An exposed arginine near the end of a helix stands out on this face of the target, a YCII-related domain-containing protein from Actinomycetes. The binder is a nanobody, and both chains are numbered sequentially from their first residue.

Target sequence: MEFALLVFGQETDWDRMTPQEREERFTANRAYGRAMTEAGVRIVYGARLARPACAEHEERAGEGVREVGGLWIIDVPSEEEALSWARAMPLSDSGRVEVRRCDGPPRDRESARPPA

Starting nanobody: QVQLVESGGGSVQAGGSLRLSCAASGTTSNIVRMGWFRQAPGKEREGVAALYIVIRGTYYADSVKGRFTVSLDNAKNTVYLQMNSLKPEDTALYYCAAKVPETVGGTVRLFSIYWGQGTQVTVSA

Backbone model:
Amino acid sequence: MEFALLVFGQETDWDRMTPQEREERFTANRAYGRAMTEAGVRIVYGARLARPACAEHEERAGEGVREVGGLWIIDVPSEEEALSWARAMPLSDSGRVEVRRCDGPPRDRESARPPA
Amino acid sequence: QVQLVESGGGSVQAGGSLRLSCAASGTTSNIVRMGWFRQAPGKEREGVAALYIVIRGTYYADSVKGRFTVSLDNAKNTVYLQMNSLKPEDTALYYCAAKVPETVGGTVRLFSIYWGQGTQVTVSA
Repeated sequence: MEFALLVFGQETDWDRMTPQEREERFTANRAYGRAMTEAGVRIVYGARLARPACAEHEERAGEGVREVGGLWIIDVPSEEEALSWARAMPLSDSGRVEVRRCDGPPRDRESARPPA
Repeated sequence: QVQLVESGGGSVQAGGSLRLSCAASGTTSNIVRMGWFRQAPGKEREGVAALYIVIRGTYYADSVKGRFTVSLDNAKNTVYLQMNSLKPEDTALYYCAAKVPETVGGTVRLFSIYWGQGTQVTVSA
């Protein structure tokens, strides 16, 4: 079954991070993807999402919690296993992840992207 | 329930080294992040170092980067803090903390925090 892991509230402003903080974030995301692959989890897709550019979203970024900043789509046998991976995600103290089952046909292999 | 026991504190002169240990026991399989905090007399408790268990990622306060190293012995459920080039301002009560995720309606957060009793570190000028 395919599940979306929707990541919120990790950094409220990517533009203000130092290059080192960005590299630590990328390193953490690669390590997380590697841990899933080594456990036999198929990663259908993974991406960090650009911050919304509209003025309304810029103001809301200071409030912290409402915008999705990243996602993983993973193929695991159950919601319990998807939640187990969500619990293992390297989140900041303000970060959270929402687990949502993909409600539709599975993506073909050409829509899958290997982690960076 | 998670129990944390720190050890390895003591007195050392400036420039010296100490290694702190934090042994975790109880229902440790749910621990996803462990960290070290410190509190000097009359000051607020501050984060020192953190380790993400699954990815083995490490994070440090700016005041200790390059001097302190956090590591994990997974077989012993024990986290270490290697403290090198110690300074008098490192004098504090050092606490181990463990974070356990909490799930509410399909949402996961790091929410429950377990604390050790603390171990004293004293650095003489």

The arginine is the target's Arg87. In the starting design, the binder's Thr103 hydrogen-bonds to it, while Pro101 and Val108 rest against it. On one side lies the target loop from Met89 to Asp93, where the binder's Arg33 and Lys99 both form salt bridges with Asp93. On the other is the strand from Arg96 to Val99, which pairs with the backbone of the binder's third loop (CDR3). The binder's second loop (CDR2) covers target helix residues including Glu24, Ala31 and Tyr32.

The structures and the rankings are all computed, none is measured, and any of them may be mistaken. Rankings refer to predicted binding. Each design is compared with the parent, the best design so far, and replaces it only by ranking higher.

## Design 1: position 103

This design carries tryptophan in place of Thr103, in CDR3. It ranks lower than the parent in the predictions. In the parent, Thr103 hydrogen-bonds to the target's Arg87; with tryptophan, the model offers no placement reliable enough to read new contacts from. A likely reason is size, since a small hydroxyl-bearing side chain gives way to a large, mostly hydrophobic one.

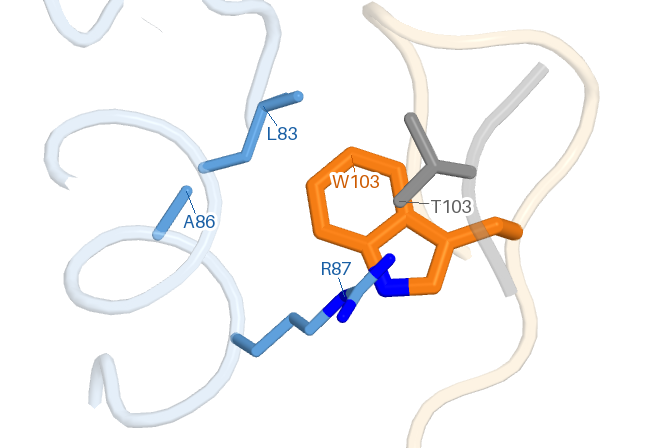
Tryptophan in place of the binder's Thr103 (old side chain gray, new one orange), near Leu83, Ala86 and Arg87 of the target (blue). Only one of the repeated predictions is pictured each time, with dashes for its possible hydrogen bonds; only those that persist from model to model count as bonds in the text.

## Design 2: position 33

Here glutamate takes the place of Arg33, in the first loop (CDR1). The design ranks lower in the predictions. Arg33 forms a salt bridge with the target's Asp93 and hydrogen-bonds to the backbone of Leu91. The modelled pose of the glutamate version is not dependable, but the substitution puts a negative charge where the parent has a positive one facing an aspartate, so repulsion probably contributes.

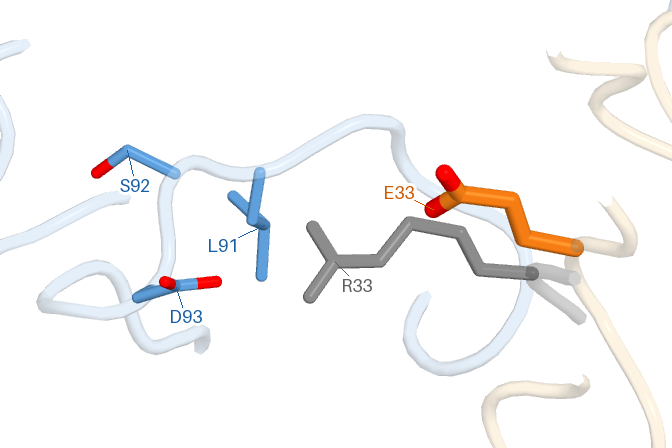
Glutamate in place of the binder's Arg33, near Leu91, Ser92 and Asp93 of the target.

## Design 3: positions 107, 108 and 110

Three CDR3 substitutions arrive together: isoleucine in place of Thr107, methionine in place of Val108 and serine in place of Leu110. Predicted binding ranks lower than the parent's. Thr107 lies against the target's Arg96. Val108 covers Ala86 and Arg87 while its backbone pairs with that of Val97, and Leu110 only grazes Leu91. No trustworthy pose shows what replaces these contacts, and the three effects cannot be separated.

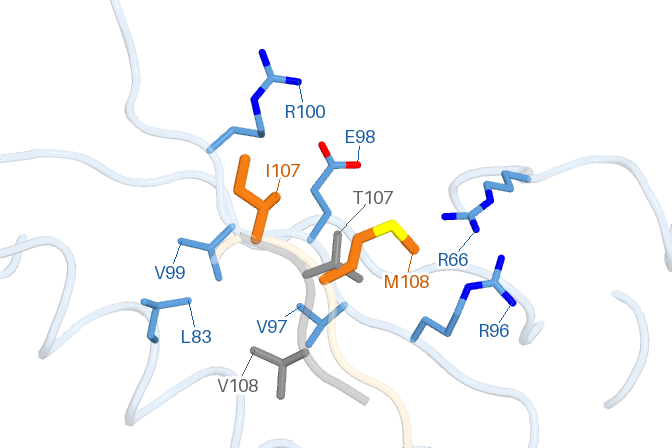
Isoleucine in place of Thr107 and methionine in place of Val108 on the binder, near the target strand from Arg96 to Arg100, with Arg66 and Leu83.

## Design 4: positions 59, 108 and 109

This design combines asparagine in place of Tyr59, in CDR2, with glutamate in place of Val108 and serine in place of Arg109. It, too, ranks lower in the predictions. Tyr59 rests against the target's Glu24, Val108 against Ala86 and Arg87, and Arg109 against Arg96. The new pose is too uncertain to interpret. Placing a charge at 108, where valine touches Ala86, may be costly, though the set does not isolate it.

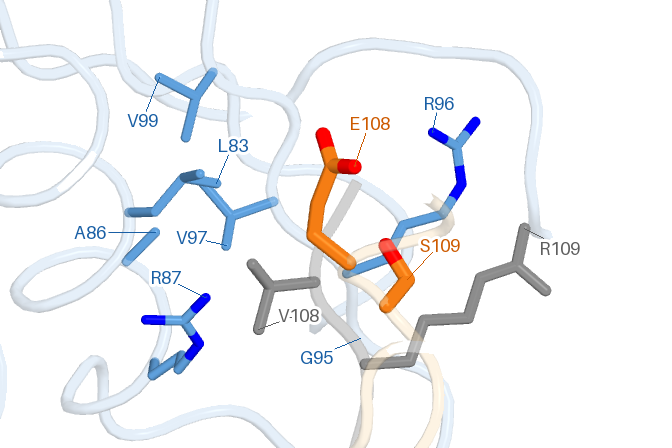
Glutamate in place of Val108 and serine in place of Arg109, laid onto the earlier design's pose, near Ala86, Arg87, Arg96 and Val97 of the target.

## Design 5: position 52

Methionine in place of Tyr52, in CDR2, is the only substitution. The result ranks lower than the parent in the predictions. Tyr52 sits on the target's Pro90 and hydrogen-bonds to the backbone of Leu91. Methionine is also hydrophobic but has neither the aromatic ring nor the hydroxyl, which plausibly explains the drop; its own contacts cannot be read with confidence.

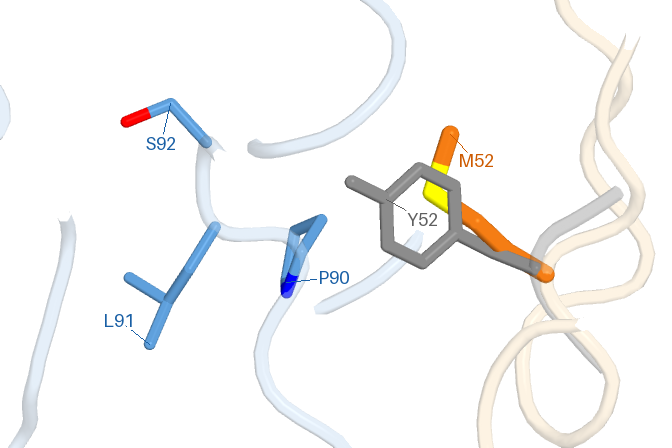
Methionine in place of the binder's Tyr52, near Pro90, Leu91 and Ser92 of the target.

## Design 6: positions 106, 107 and 109

Leucine in place of Gly106, valine in place of Thr107 and glutamate in place of Arg109 are introduced together in CDR3. This design ranks higher in the predictions, and all three substitutions pass into the new parent. Leu106 keeps the backbone pairing with the target's Val99 and adds contact with Glu79, Leu83 and Val99. Val107 still touches Arg96. Glu109 forms salt bridges with Arg66 and Arg96, where the old arginine faced Arg96 with like charge. Arg33 loses its hydrogen bond to the backbone of Leu91. Better charge matching at 109 may help, but the gain belongs to the set.

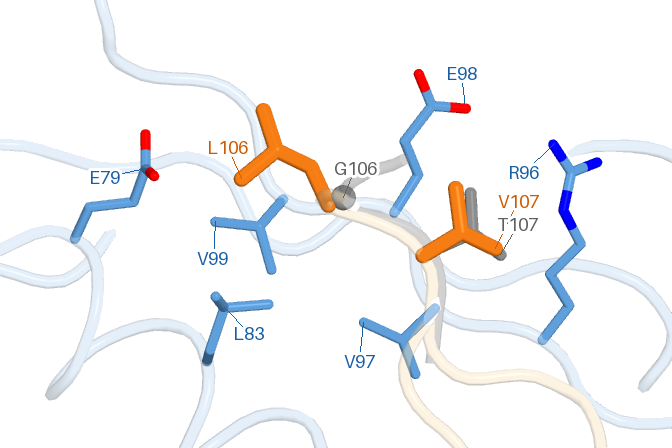
Leucine in place of Gly106 and valine in place of Thr107 on the binder, near Glu79, Leu83, Arg96 and Val99 of the target.

## Design 7: position 107

Phenylalanine now stands in place of Val107. The design ranks far lower in the predictions. Valine lies against the target's Arg96, and no reliable pose shows where the phenylalanine goes. The much larger ring is probably too big for this position.

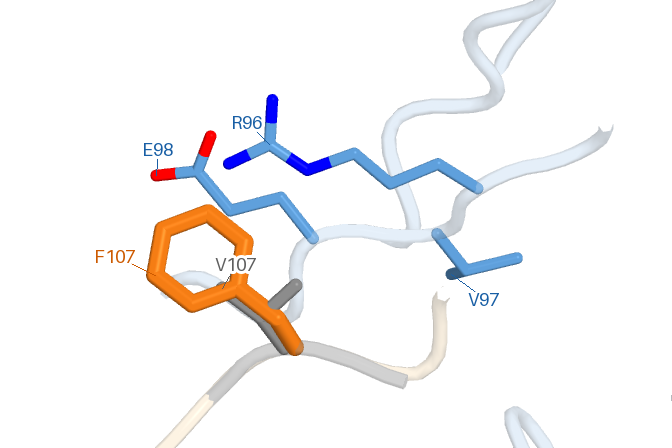
Phenylalanine in place of the binder's Val107, near Arg96, Val97 and Glu98 of the target.

## Design 8: position 106

Tryptophan replaces Leu106. Predicted binding ranks lower than the parent's. The backbone pairing with the target's Val99 survives, but the side chain gives up Glu79, Leu83 and Val99 and rests on Glu98 instead. Tryptophan's bulk probably prevents it from occupying leucine's place.

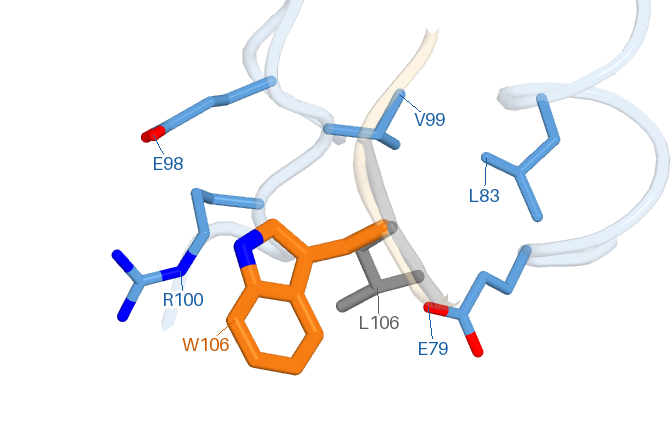
Tryptophan in place of the binder's Leu106, near Glu79, Leu83, Glu98 and Val99 of the target.

## Design 9: positions 52, 55 and 109

The substitutions are alanine in place of Tyr52, valine in place of Ile55 and serine in place of Glu109. Together they rank far lower in the predictions. In the parent, Tyr52 covers the target's Pro90, Ile55 reaches Ala31, Tyr32, Ala35 and Pro90, and Glu109 holds its salt bridges with Arg66 and Arg96. All three side chains shrink and one loses its charge, a likely loss of contact overall, though the pose is unclear and the shares are unknown.

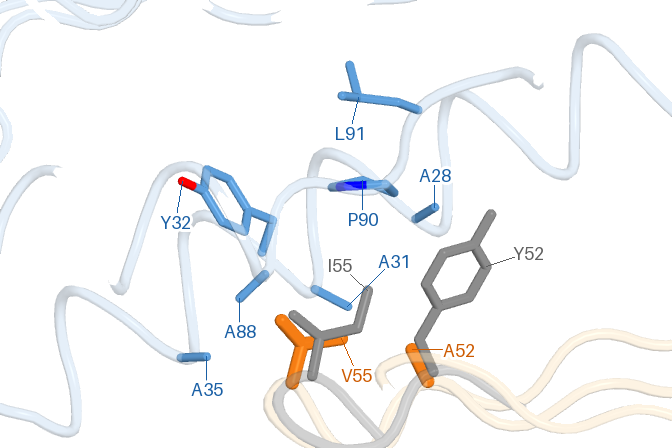
Alanine in place of Tyr52 and valine in place of Ile55 on the binder, near Ala31, Tyr32, Ala35 and Pro90 of the target.

## Design 10: positions 32 and 110

Leucine in place of Val32, in CDR1, is paired with valine in place of Leu110, in CDR3. The pair ranks higher in the predictions, and both substitutions are carried forward. Val32 makes only marginal contact with the target's Arg87 and Ala88, whereas Leu32 settles against Ala88. Position 110 has no lasting contact before or after. The longer side chain at 32 may account for the gain, but neither substitution is tested alone.

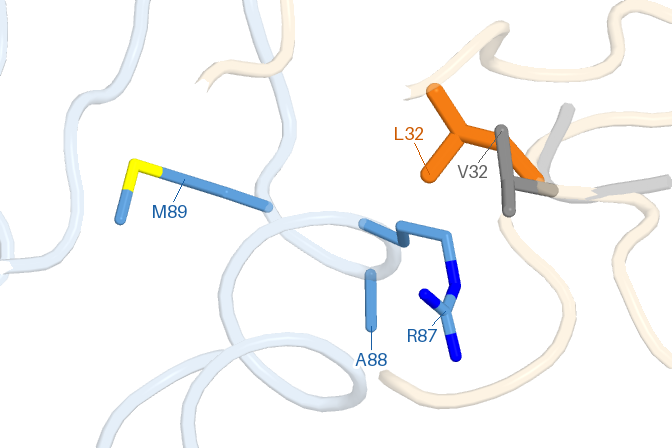
Leucine in place of the binder's Val32, near Arg87, Ala88 and Met89 of the target.

## Design 11: position 101

Isoleucine in place of Pro101, in CDR3, is a single substitution. It ranks far higher in the predictions and becomes part of the parent. Both residues rest against the target's Arg87, so the direct contact does not explain so large a gain. Elsewhere, Leu32 gains Leu91, Tyr52 gains Ala28 and Arg33 gains a salt bridge with Glu24; Val107 loses Glu98, Glu109 its salt bridge with Arg96, and Phe111 its contact with Leu91. The benefit may come from this wider resettling.

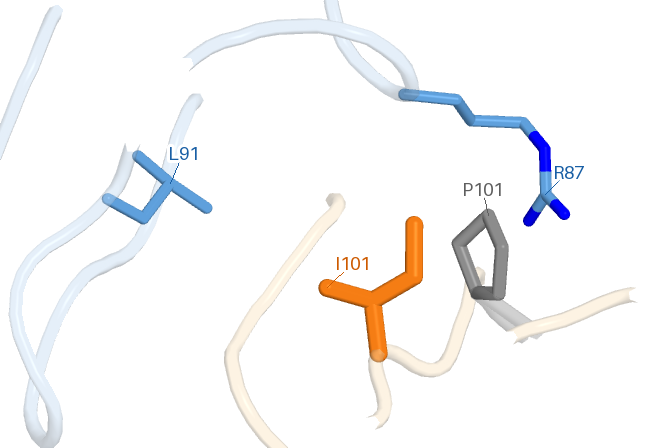
Isoleucine in place of the binder's Pro101, near Arg87 and Leu91 of the target.

## Design 12: position 30

Aspartate takes the place of Asn30, in CDR1. The design ranks about level with the parent in the predictions, so asparagine stays. Asn30 hydrogen-bonds to the target's Arg87, and Asp30 forms a salt bridge with it instead. Both polar side chains suit an arginine, which may be why little changes.

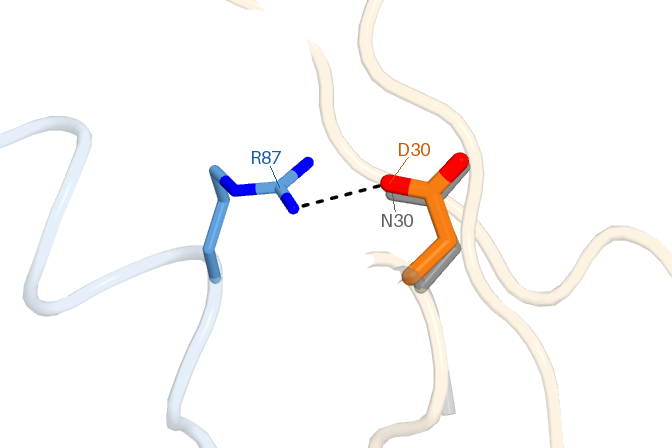
Aspartate in place of the binder's Asn30, near Arg87 of the target.

## Design 13: positions 52 and 106

Leucine in place of Tyr52 is combined with tyrosine in place of Leu106. Predicted binding ranks lower. Leu52 keeps the target's Pro90 but loses Ala28. Tyr106 keeps its backbone pairing with Val99, yet its side chain exchanges Glu79 and Val99 for Glu98 and Arg100, and Thr103 loses its contact with Leu83. Less contact from the smaller residue at 52 may matter, but the two substitutions cannot be told apart.

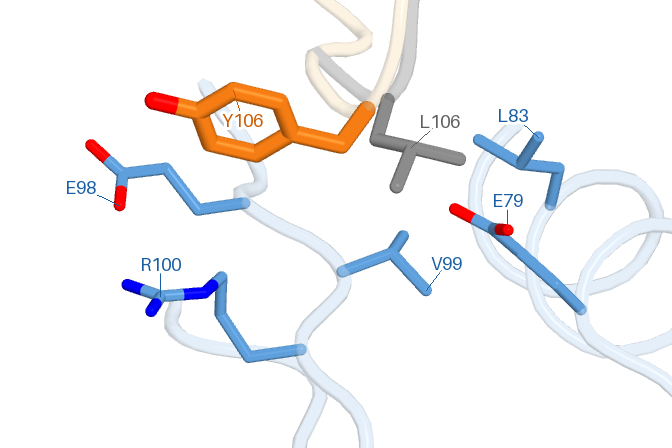
Tyrosine in place of the binder's Leu106, near Glu79, Glu98, Val99 and Arg100 of the target.

## Design 14: positions 103, 109 and 110

This design joins isoleucine in place of Thr103, aspartate in place of Glu109 and leucine in place of Val110. It ranks lower than the parent in the predictions. Ile103 touches the target's Leu83 and Arg87 but cannot replace threonine's hydrogen bond to Arg87. Asp109 keeps the salt bridge with Arg66 and the contact with Arg96. Leu110 retains Asp93 but loses Leu91 and the backbone pairing with Gly95, while Lys99 and Ile113 lose packing against Asp93. Missing hydrogen bonds are a plausible cause, without a clear culprit.

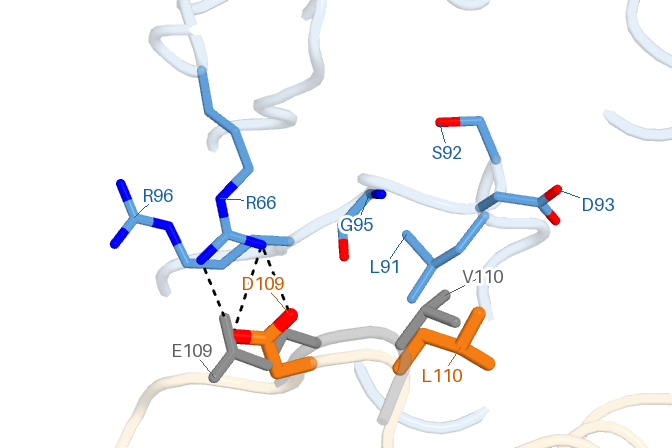
Aspartate in place of Glu109 and leucine in place of Val110 on the binder, near Arg66, Leu91, Asp93 and Gly95 of the target.

## Design 15: positions 106 and 108

Asparagine in place of Leu106 and tyrosine in place of Val108 are made together. The design ranks far lower in the predictions. Leu106 rests on the target's Glu79 and Val99, Val108 on Ala86 and Arg87, and the backbones of both pair with the strand. No dependable pose shows what remains. The pair swaps a hydrophobic side chain for a polar one and a small one for a large one, either of which could hurt.

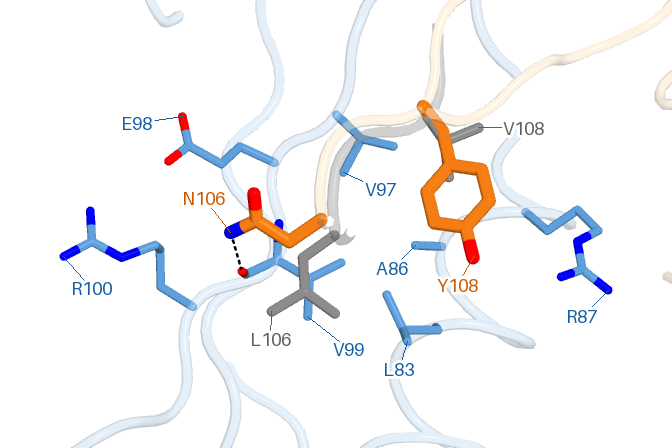
Asparagine in place of Leu106 and tyrosine in place of Val108 on the binder, near Ala86, Arg87, Val97 and Val99 of the target.

## The best design and what the target favors

The best-ranked design is Design 11, which ranks far higher than the starting nanobody in the predictions. It combines Leu32, Ile101, Leu106, Val107, Glu109 and Val110.

Final nanobody: QVQLVESGGGSVQAGGSLRLSCAASGTTSNILRMGWFRQAPGKEREGVAALYIVIRGTYYADSVKGRFTVSLDNAKNTVYLQMNSLKPEDTALYYCAAKVIETVGLVVEVFSIYWGQGTQVTVSA

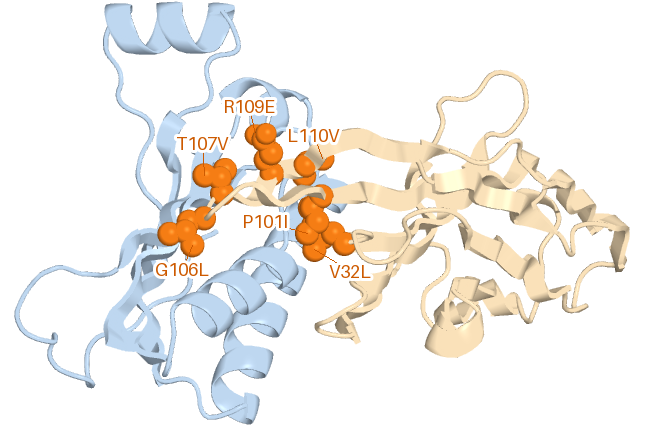
The whole final complex, with the target in pale blue, the binder in pale orange and the side chains that differ from the start as orange spheres.

The predictions favor a CDR3 that pairs with the target strand through its backbone and presents modest hydrophobic side chains. Leucine suits 106, where tryptophan alone ranks lower and tyrosine and asparagine appear only in lower-ranking combinations. Valine suits 107, and phenylalanine there is best avoided. Valine is also the safer choice at 108: methionine, glutamate and tyrosine all sit in designs that fall, though never alone. Isoleucine at 101 has the clearest single benefit.

Around Arg87, polar side chains serve well: threonine at 103, and asparagine or aspartate at 30. Charge should complement the target, with arginine at 33 near its acidic residues and glutamate at 109 near Arg66 and Arg96, although the evidence at 109 comes only from combinations. In CDR2, tyrosine at 52 is favored over methionine, and probably over alanine and leucine. Tyr59 and Ile55 also look worth keeping, but each is changed only alongside others. Leucine at 32 with valine at 110 is supported as a pair.